Scientist: What is the target, and where does the binder sit?

Colleague: It is a nucleotidyltransferase family protein from Desulfobacterales, possibly a single domain. A 67-residue, three-helix minibinder lies across several of its strands and the neighboring loops and helices. All structures and effects on binding here are computed, not measured.

Scientist: The target sequence is: MNPTNPHLQNVVTQLCDTLTKAAIPHAMIGAMALGFYGIPRYTADIDLISDARHIESLLSSMQNLGYHCYHQTDFFAQFEALDPKAGQVDFLLMQTAEGRAMLSDSVIIQDEMLGRIPVVQPTDYAILKLMAMANNRDRRMHDGADLSTLIKADAAGLIHHAFTPLNLERIRQFAQRFGMTQLLSPLLP

The starting binder is: SRKERRKRVNELASRVEEIIKEAGDDLDEETLEEIYELAEEVAKFNPNAFKFVIIALYLKLDALAKR

Co-folded model of the target and the binder:
Amino acid sequence: MNPTNPHLQNVVTQLCDTLTKAAIPHAMIGAMALGFYGIPRYTADIDLISDARHIESLLSSMQNLGYHCYHQTDFFAQFEALDPKAGQVDFLLMQTAEGRAMLSDSVIIQDEMLGRIPVVQPTDYAILKLMAMANNRDRRMHDGADLSTLIKADAAGLIHHAFTPLNLERIRQFAQRFGMTQLLSPLLP
Amino acid sequence: SRKERRKRVNELASRVEEIIKEAGDDLDEETLEEIYELAEEVAKFNPNAFKFVIIALYLKLDALAKR
Repeated sequence: MNPTNPHLQNVVTQLCDTLTKAAIPHAMIGAMALGFYGIPRYTADIDLISDARHIESLLSSMQNLGYHCYHQTDFFAQFEALDPKAGQVDFLLMQTAEGRAMLSDSVIIQDEMLGRIPVVQPTDYAILKLMAMANNRDRRMHDGADLSTLIKADAAGLIHHAFTPLNLERIRQFAQRFGMTQLLSPLLP
Repeated sequence: SRKERRKRVNELASRVEEIIKEAGDDLDEETLEEIYELAEEVAKFNPNAFKFVIIALYLKLDALAKR
């Protein structure tokens, strides 16, 4: 369980409940996902994946929750609350079978404070993080540190038991395919 | 301006779509350099848009490599 701002907790609870009731596939990614794995990480960001085929329903559901879509492409949709204190919610929109598999493989966590929250598997989190790091020439310290911490926690058996342990071979194979071995190697034990 | 920032994000997304259609299996380092420059500019004001477009690029490239 990740300690978060009580207002942010209410937003996440209402968001996931609404999307589930609307049958819109969704799963938590980013810093909040780390919290559900058992890695404390403060964040004000609400980042999710969803299915691009559900974009019209997603837009409607978010409007009903009091959000305005201020940026939409085929790849993502970004929302801000009409109440500026409620913050922003960003969705990565999956268009491939592999991306949709991350949604179907996600784990629904029953959290005492937040309710039922779908969260991507740790292996999928790691692959998404590698993709994000590959085009960052300045080597963002946060992305690498988050991934390193996850790998260490997995090796120590500390990842929340509802999740599947990291599949390091699958992560390594992805890195080799796309020339990311130099990004990954320093993060391995 | 907001209009200009929106155009830059759309330009990055459009360029990624073109690369996927044109390159197929054979990505050119020079083409990737162009993406990196656009992405760095977008990252200054919308870091999540930058990240998500890049992730989408790699997801689509991964799907194409498995055909």

Each round edits the parent, the best binder so far. In helix 3, K51 touches target A132, while D62 pairs with target R177 and lies against F174 and F178, near E98. K51W with D62Y: keep or toss, binding-wise?

Colleague: Toss; predicted binding worsens sharply, and the variant has no reliable placement. Losing the salt bridge or crowding in two aromatic rings could be responsible, but the edits can't be separated.

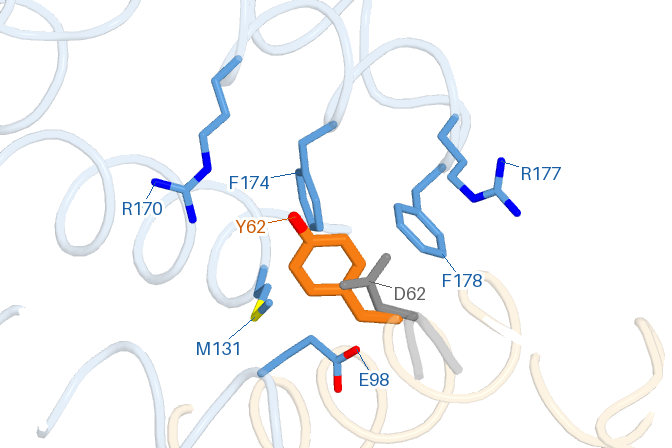
D62Y near target E98, F174, R177 and F178, with the old side chain gray, the new one orange and target residues blue. Dashes in these pictures mark polar contacts in a single prediction; the discussion ignores those that don't recur across predictions.

Scientist: Binder loop residue N46 hydrogen-bonds to target Q78. How would binding shift with N46Q?

Colleague: It is predicted to weaken greatly. The longer amide bonds to target Y70 instead. Binder R6 gains a salt bridge to target E80, while binder V9 loses target F76 and binder A13 loses target T73 and F75. The extra carbon may reseat the binder.

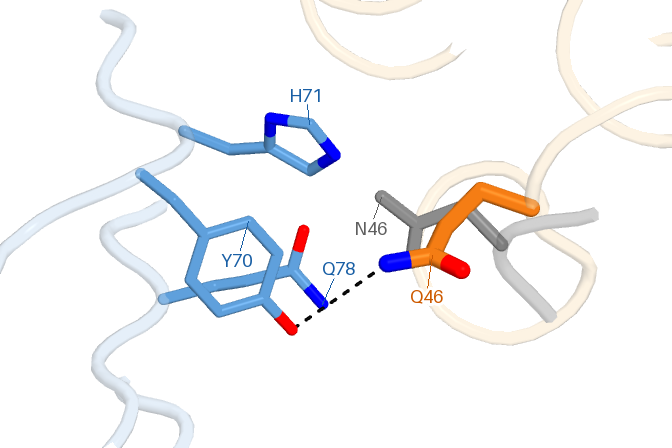
N46Q with target Y70, H71 and Q78.

Scientist: In helix 3, I54 rests on target N135, and A65 grazes target R177. Is I54H with A65D harmful or helpful?

Colleague: Very harmful, the prediction suggests, with no dependable bound arrangement. A polar ring may fit poorly where isoleucine sits, though the new aspartate could also contribute.

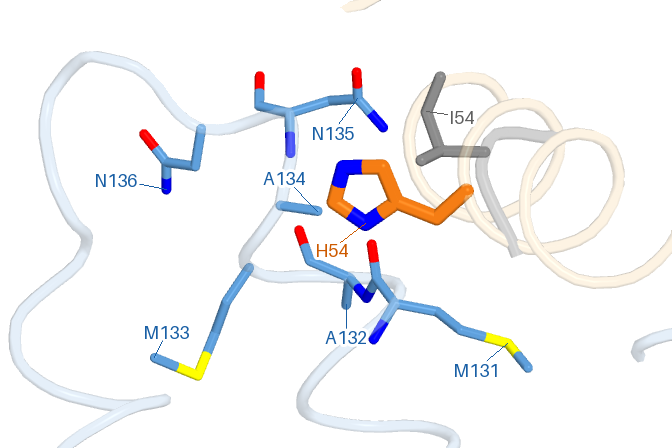
I54H overlaid on the parent's pose, beside target M131 through N136.

Scientist: Binder K51 contacts target A132, and K66, near the end of helix 3, pairs with target E98 close to R177. Give me a call on K51Y with K66Y: keep, cut, or indifferent?

Colleague: Cut; modelled binding is far worse and the placement uncertain. Both variants with an aromatic at binder position 51 fare badly, hinting that a ring doesn't suit it, but each carries a second edit.

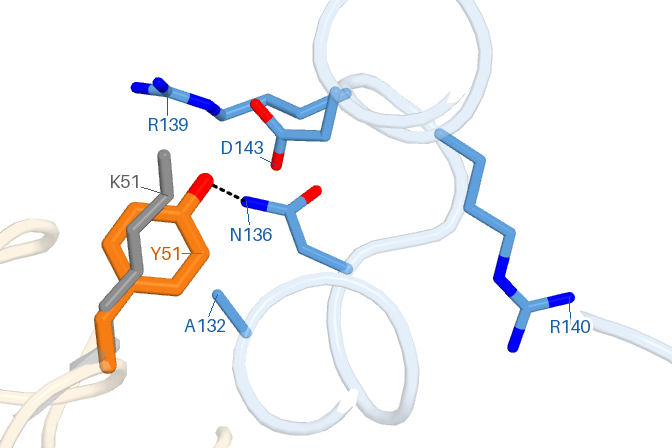
K51Y with target A132, R140 and D143.

Scientist: V53 in helix 3 sits against target F76. Would V53T be a stronger or a weaker candidate?

Colleague: Weaker, by prediction. Threonine only brushes that ring, and binder V9 and A13 lose target F76 and F75 respectively. Threonine has nearly valine's shape, so the likely cost is a hydroxyl in a greasy patch.

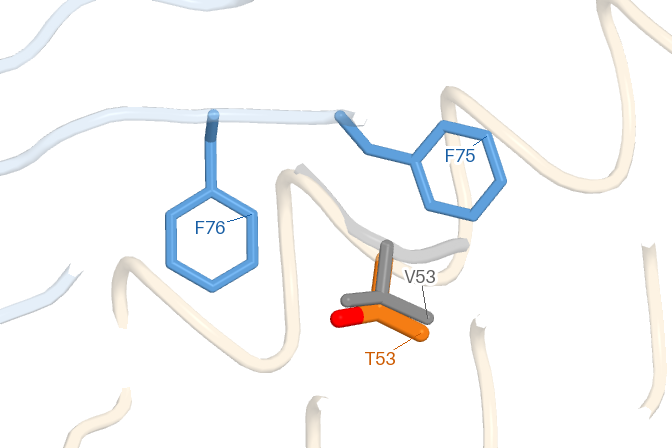
V53T beside target F75 and F76.

Scientist: R6 in helix 1 bonds to the target's Y70 backbone and touches H71. I55 in helix 3 nestles among target L92, M131 and A132. Does R6M with I55Q sacrifice binding strength?

Colleague: Yes, much predicted strength is sacrificed. Methionine touches target Y70 without the hydrogen bond. Glutamine keeps isoleucine's neighbors and bonds to the target's L128 backbone. One bond may not repay burying an amide, although either edit could be at fault.

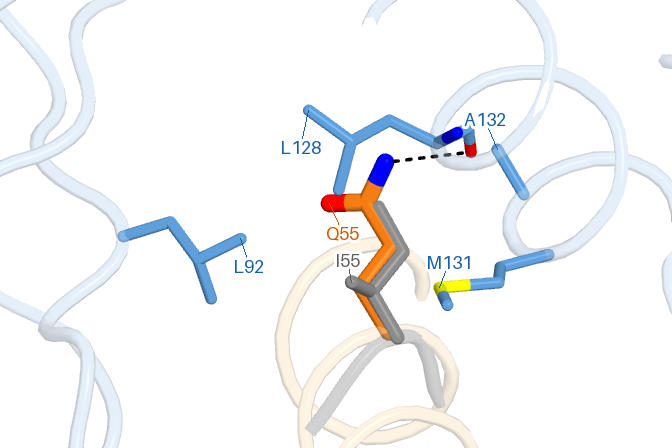
I55Q among target L92, L128, M131 and A132.

Scientist: K60 in helix 3 hydrogen-bonds to target Q95 and lies along it and T96. K60V: keep or toss?

Colleague: Toss; computed binding falls steeply, and no clear pose emerges. Valine cannot make that bond, and its branching may also disfavor the helix.

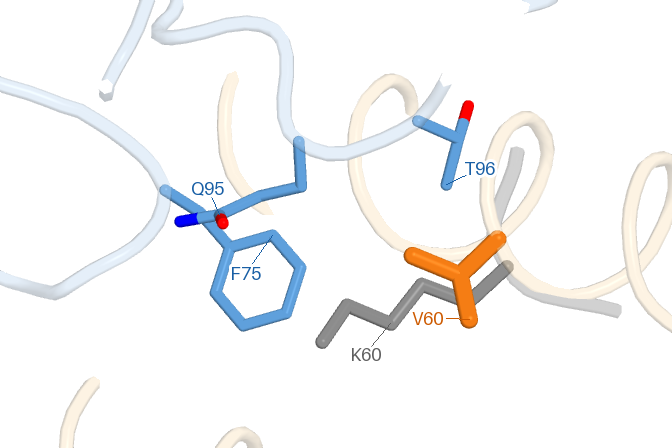
K60V with target F75, Q95 and T96.

Scientist: How would binding shift if that same lysine, beside target Q95 and T96, took on K60S?

Colleague: It is expected to weaken greatly, again without a trustworthy placement. Serine can hydrogen-bond, but is probably too short to replace lysine's contacts.

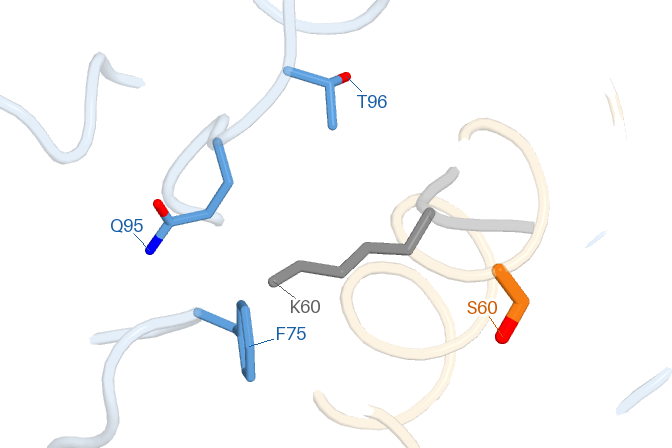
K60S with target F75, Q95 and T96.

Scientist: L59 in helix 3 leans on target M94 and M131. Is L59A harmful or helpful?

Colleague: Very harmful, apparently; the prediction no longer settles on a pose. Alanine suits helices, so the likelier problem is a gap left against the two methionines.

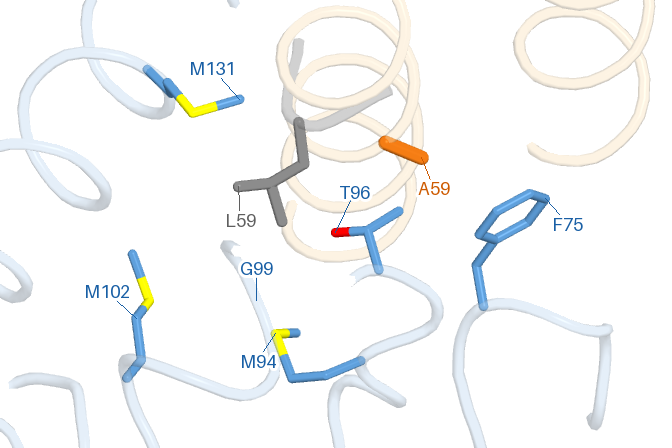
L59A with target M94, M102 and M131.

Scientist: Back to binder K60 and its contacts with target Q95 and T96. Your call on K60F: keep, cut, or indifferent?

Colleague: Cut; predicted binding is much worse. The ring touches both and adds target F75, but the hydrogen bond disappears and helix 1 contacts rearrange. Given all three replacements, this parent seems to need both reach and a polar tip here.

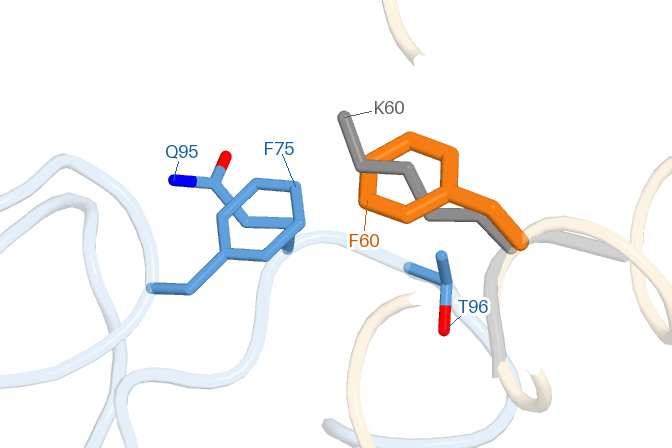
K60F with target F75, Q95 and T96.

Scientist: E17 in helix 1 touches target F75, close to the like-charged target D74. Would E17P be a stronger or a weaker candidate?

Colleague: Far weaker, as modelled, with no credible docking. Proline removes the possible repulsion, but it lacks a backbone amide hydrogen and probably disrupts the helix.

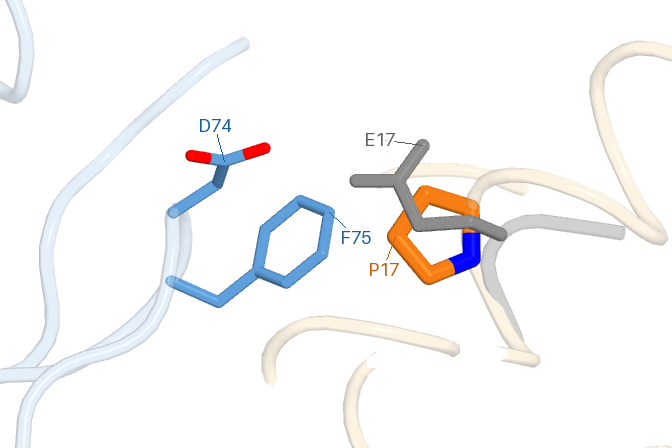
E17P beside target D74 and F75.

Scientist: The parent still has N46 bonded to target Q78. Does N46T sacrifice binding strength?

Colleague: Yes, predicted strength drops heavily, and the pose is unresolved. With both a longer amide and a shorter hydroxyl side chain faring badly, the loop may depend on asparagine's particular geometry.

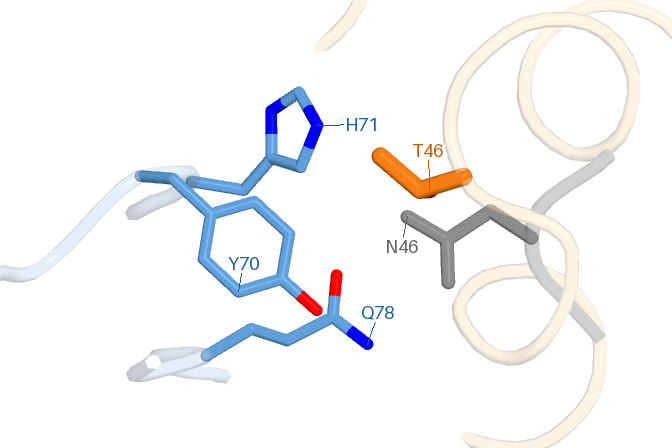
N46T with target Y70, H71 and Q78.

Scientist: Binder R6 meets the target's Y70 backbone and H71. R6N: keep or toss?

Colleague: Either. Predicted binding is about the same, so the parent stays. Asparagine touches and hydrogen-bonds to target H71, perhaps trading one polar contact for a comparable one.

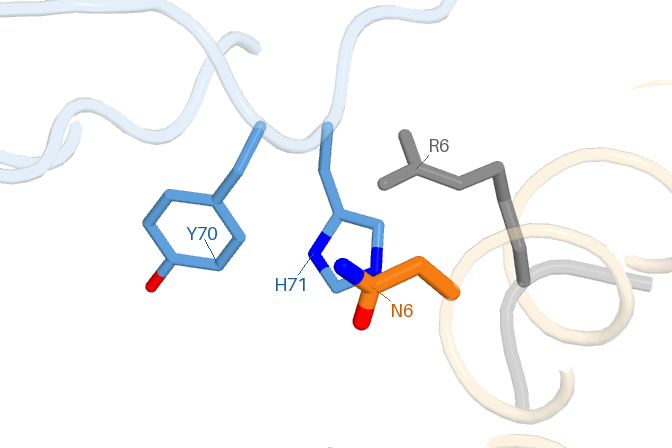
R6N beside target Y70 and H71.

Scientist: Binder D62 pairs with target R177 and contacts F174 and F178, while binder A65 skims that arginine. How would binding shift with D62S and A65I?

Colleague: It would likely weaken a great deal, and the predicted placement is unreliable. Both variants lacking D62 fare badly, which suggests its salt bridge matters, but neither isolates it.

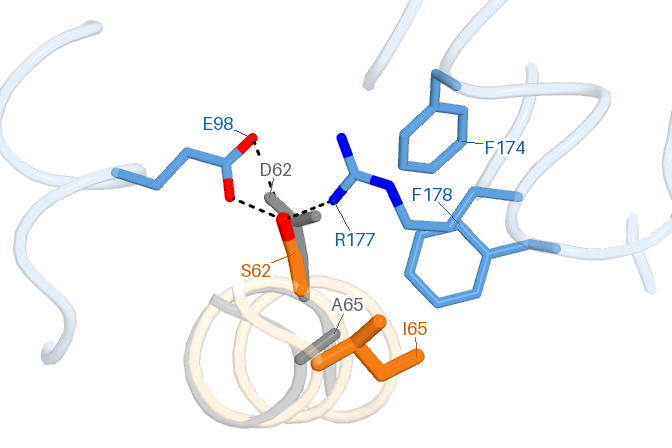
D62S and A65I with target E98, F174, R177 and F178.

Scientist: Binder E17 still sits on target F75, near D74. Is E17D harmful or helpful?

Colleague: Helpful, according to the prediction, and this becomes the parent. Aspartate fits against target T73, D74 and F75 and hydrogen-bonds to the D74 backbone. Binder R6 gains a salt bridge to target E80, and binder N10 bonds to the target's Y70 backbone, though binder V9 and A13 lose some packing. The like charges remain close, so the shorter side chain probably just fits this loop better. That R6 bridge also appears with N46Q and K60F, so it is hardly sufficient alone.

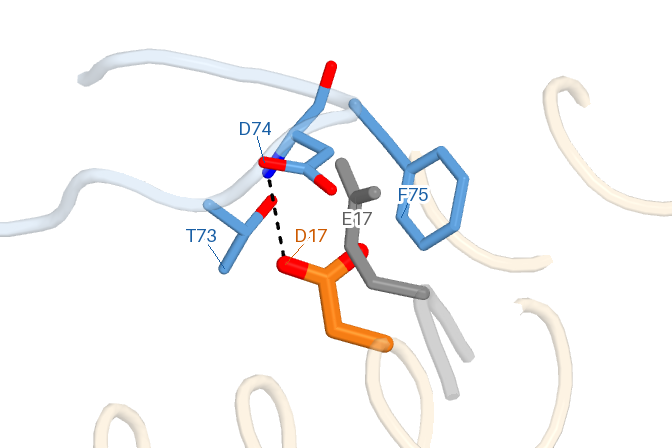
E17D, with the two binders superimposed, beside target T73, D74 and F75.

Scientist: Now R6 pairs with target E80 and lies on Y70 and H71, and its helix 1 neighbor V9 also touches target H71. R6K with V9S: keep, cut, or indifferent?

Colleague: Cut; computed binding worsens greatly. Lysine retains target E80 and Y70 but leaves H71, which serine scarcely reaches. Uncovering that histidine may be the cost, though neither edit can be blamed alone.

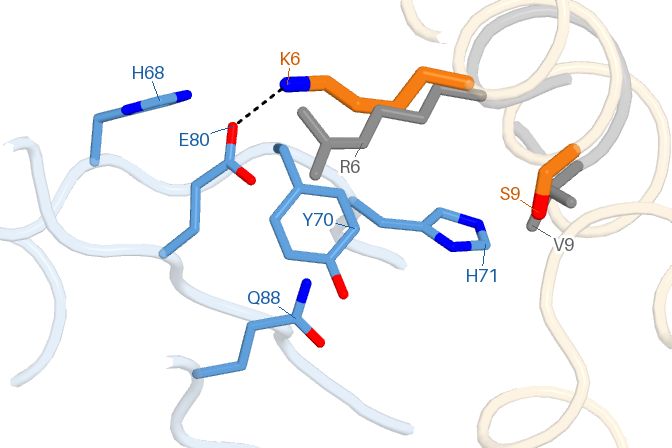
R6K and V9S with target Y70, H71 and E80.

Scientist: Early in helix 3, N48 hydrogen-bonds to target D47 and D90, and F50 rests on target N136. Would N48Q with F50E be a stronger or a weaker candidate?

Colleague: Stronger, it seems from the prediction, and both edits carry forward. Glutamine keeps only the bond to target D47. Glutamate bonds to target N135 and forms salt bridges with R139 and R140, while binder E40 also engages target N135 and R139. An acid plausibly suits this positive patch better than a phenyl ring, but the gain belongs to the pair.

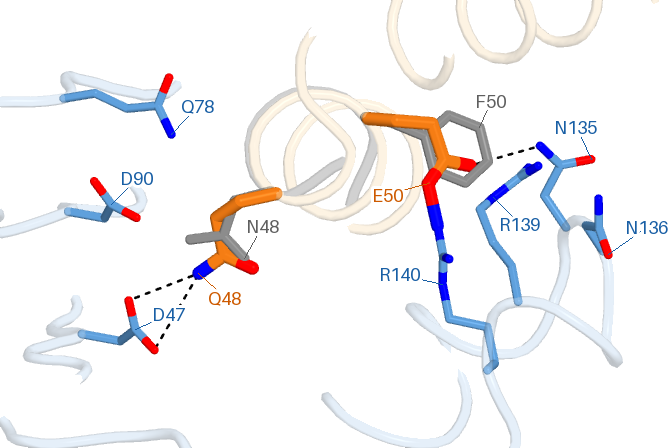
N48Q and F50E with target D47, D90, N135, R139 and R140.

Scientist: Which design comes out best overall?

Colleague: The one carrying E17D, N48Q and F50E, which has a confidently modelled interface and is predicted to bind far better than the start: SRKERRKRVNELASRVDEIIKEAGDDLDEETLEEIYELAEEVAKFNPQAEKFVIIALYLKLDALAKR

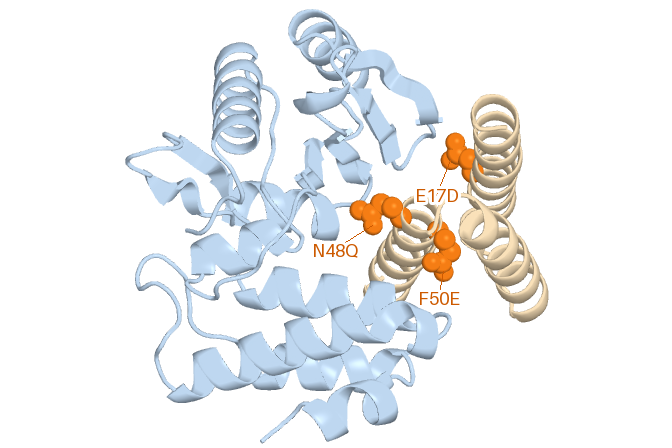
The final complex, with the target pale blue, the binder pale orange and the side chains changed by E17D, N48Q and F50E as orange spheres.

Scientist: So what does this target want from a binder?

Colleague: The predictions favor a hydrophobic face on helix 3. Binder F52, V53, I55, Y58 and L59 cover target F75, F76, L92, M94, M131 and F178. Single edits support keeping position 53 nonpolar and 59 bulky, while the case for F52 and Y58 rests on contacts alone.

Around that face, they favor polar side chains of suitable length: aspartate at binder position 17 for the target's D74 backbone, asparagine at 46 for target Q78 and, together with glutamine at 48, glutamate at 50 for target R139 and R140. Binder positions 6 and 9 seem best kept against target H71, and binder D62 paired with target R177. Every replacement tried for binder K60 hurts the starting design, although it makes no clear contact in the final one.

They disfavor proline within helix 1, hollowing out the hydrophobic face or making it polar and, less certainly, aromatic rings in place of the binder's charged residues at 51, 62 and 66.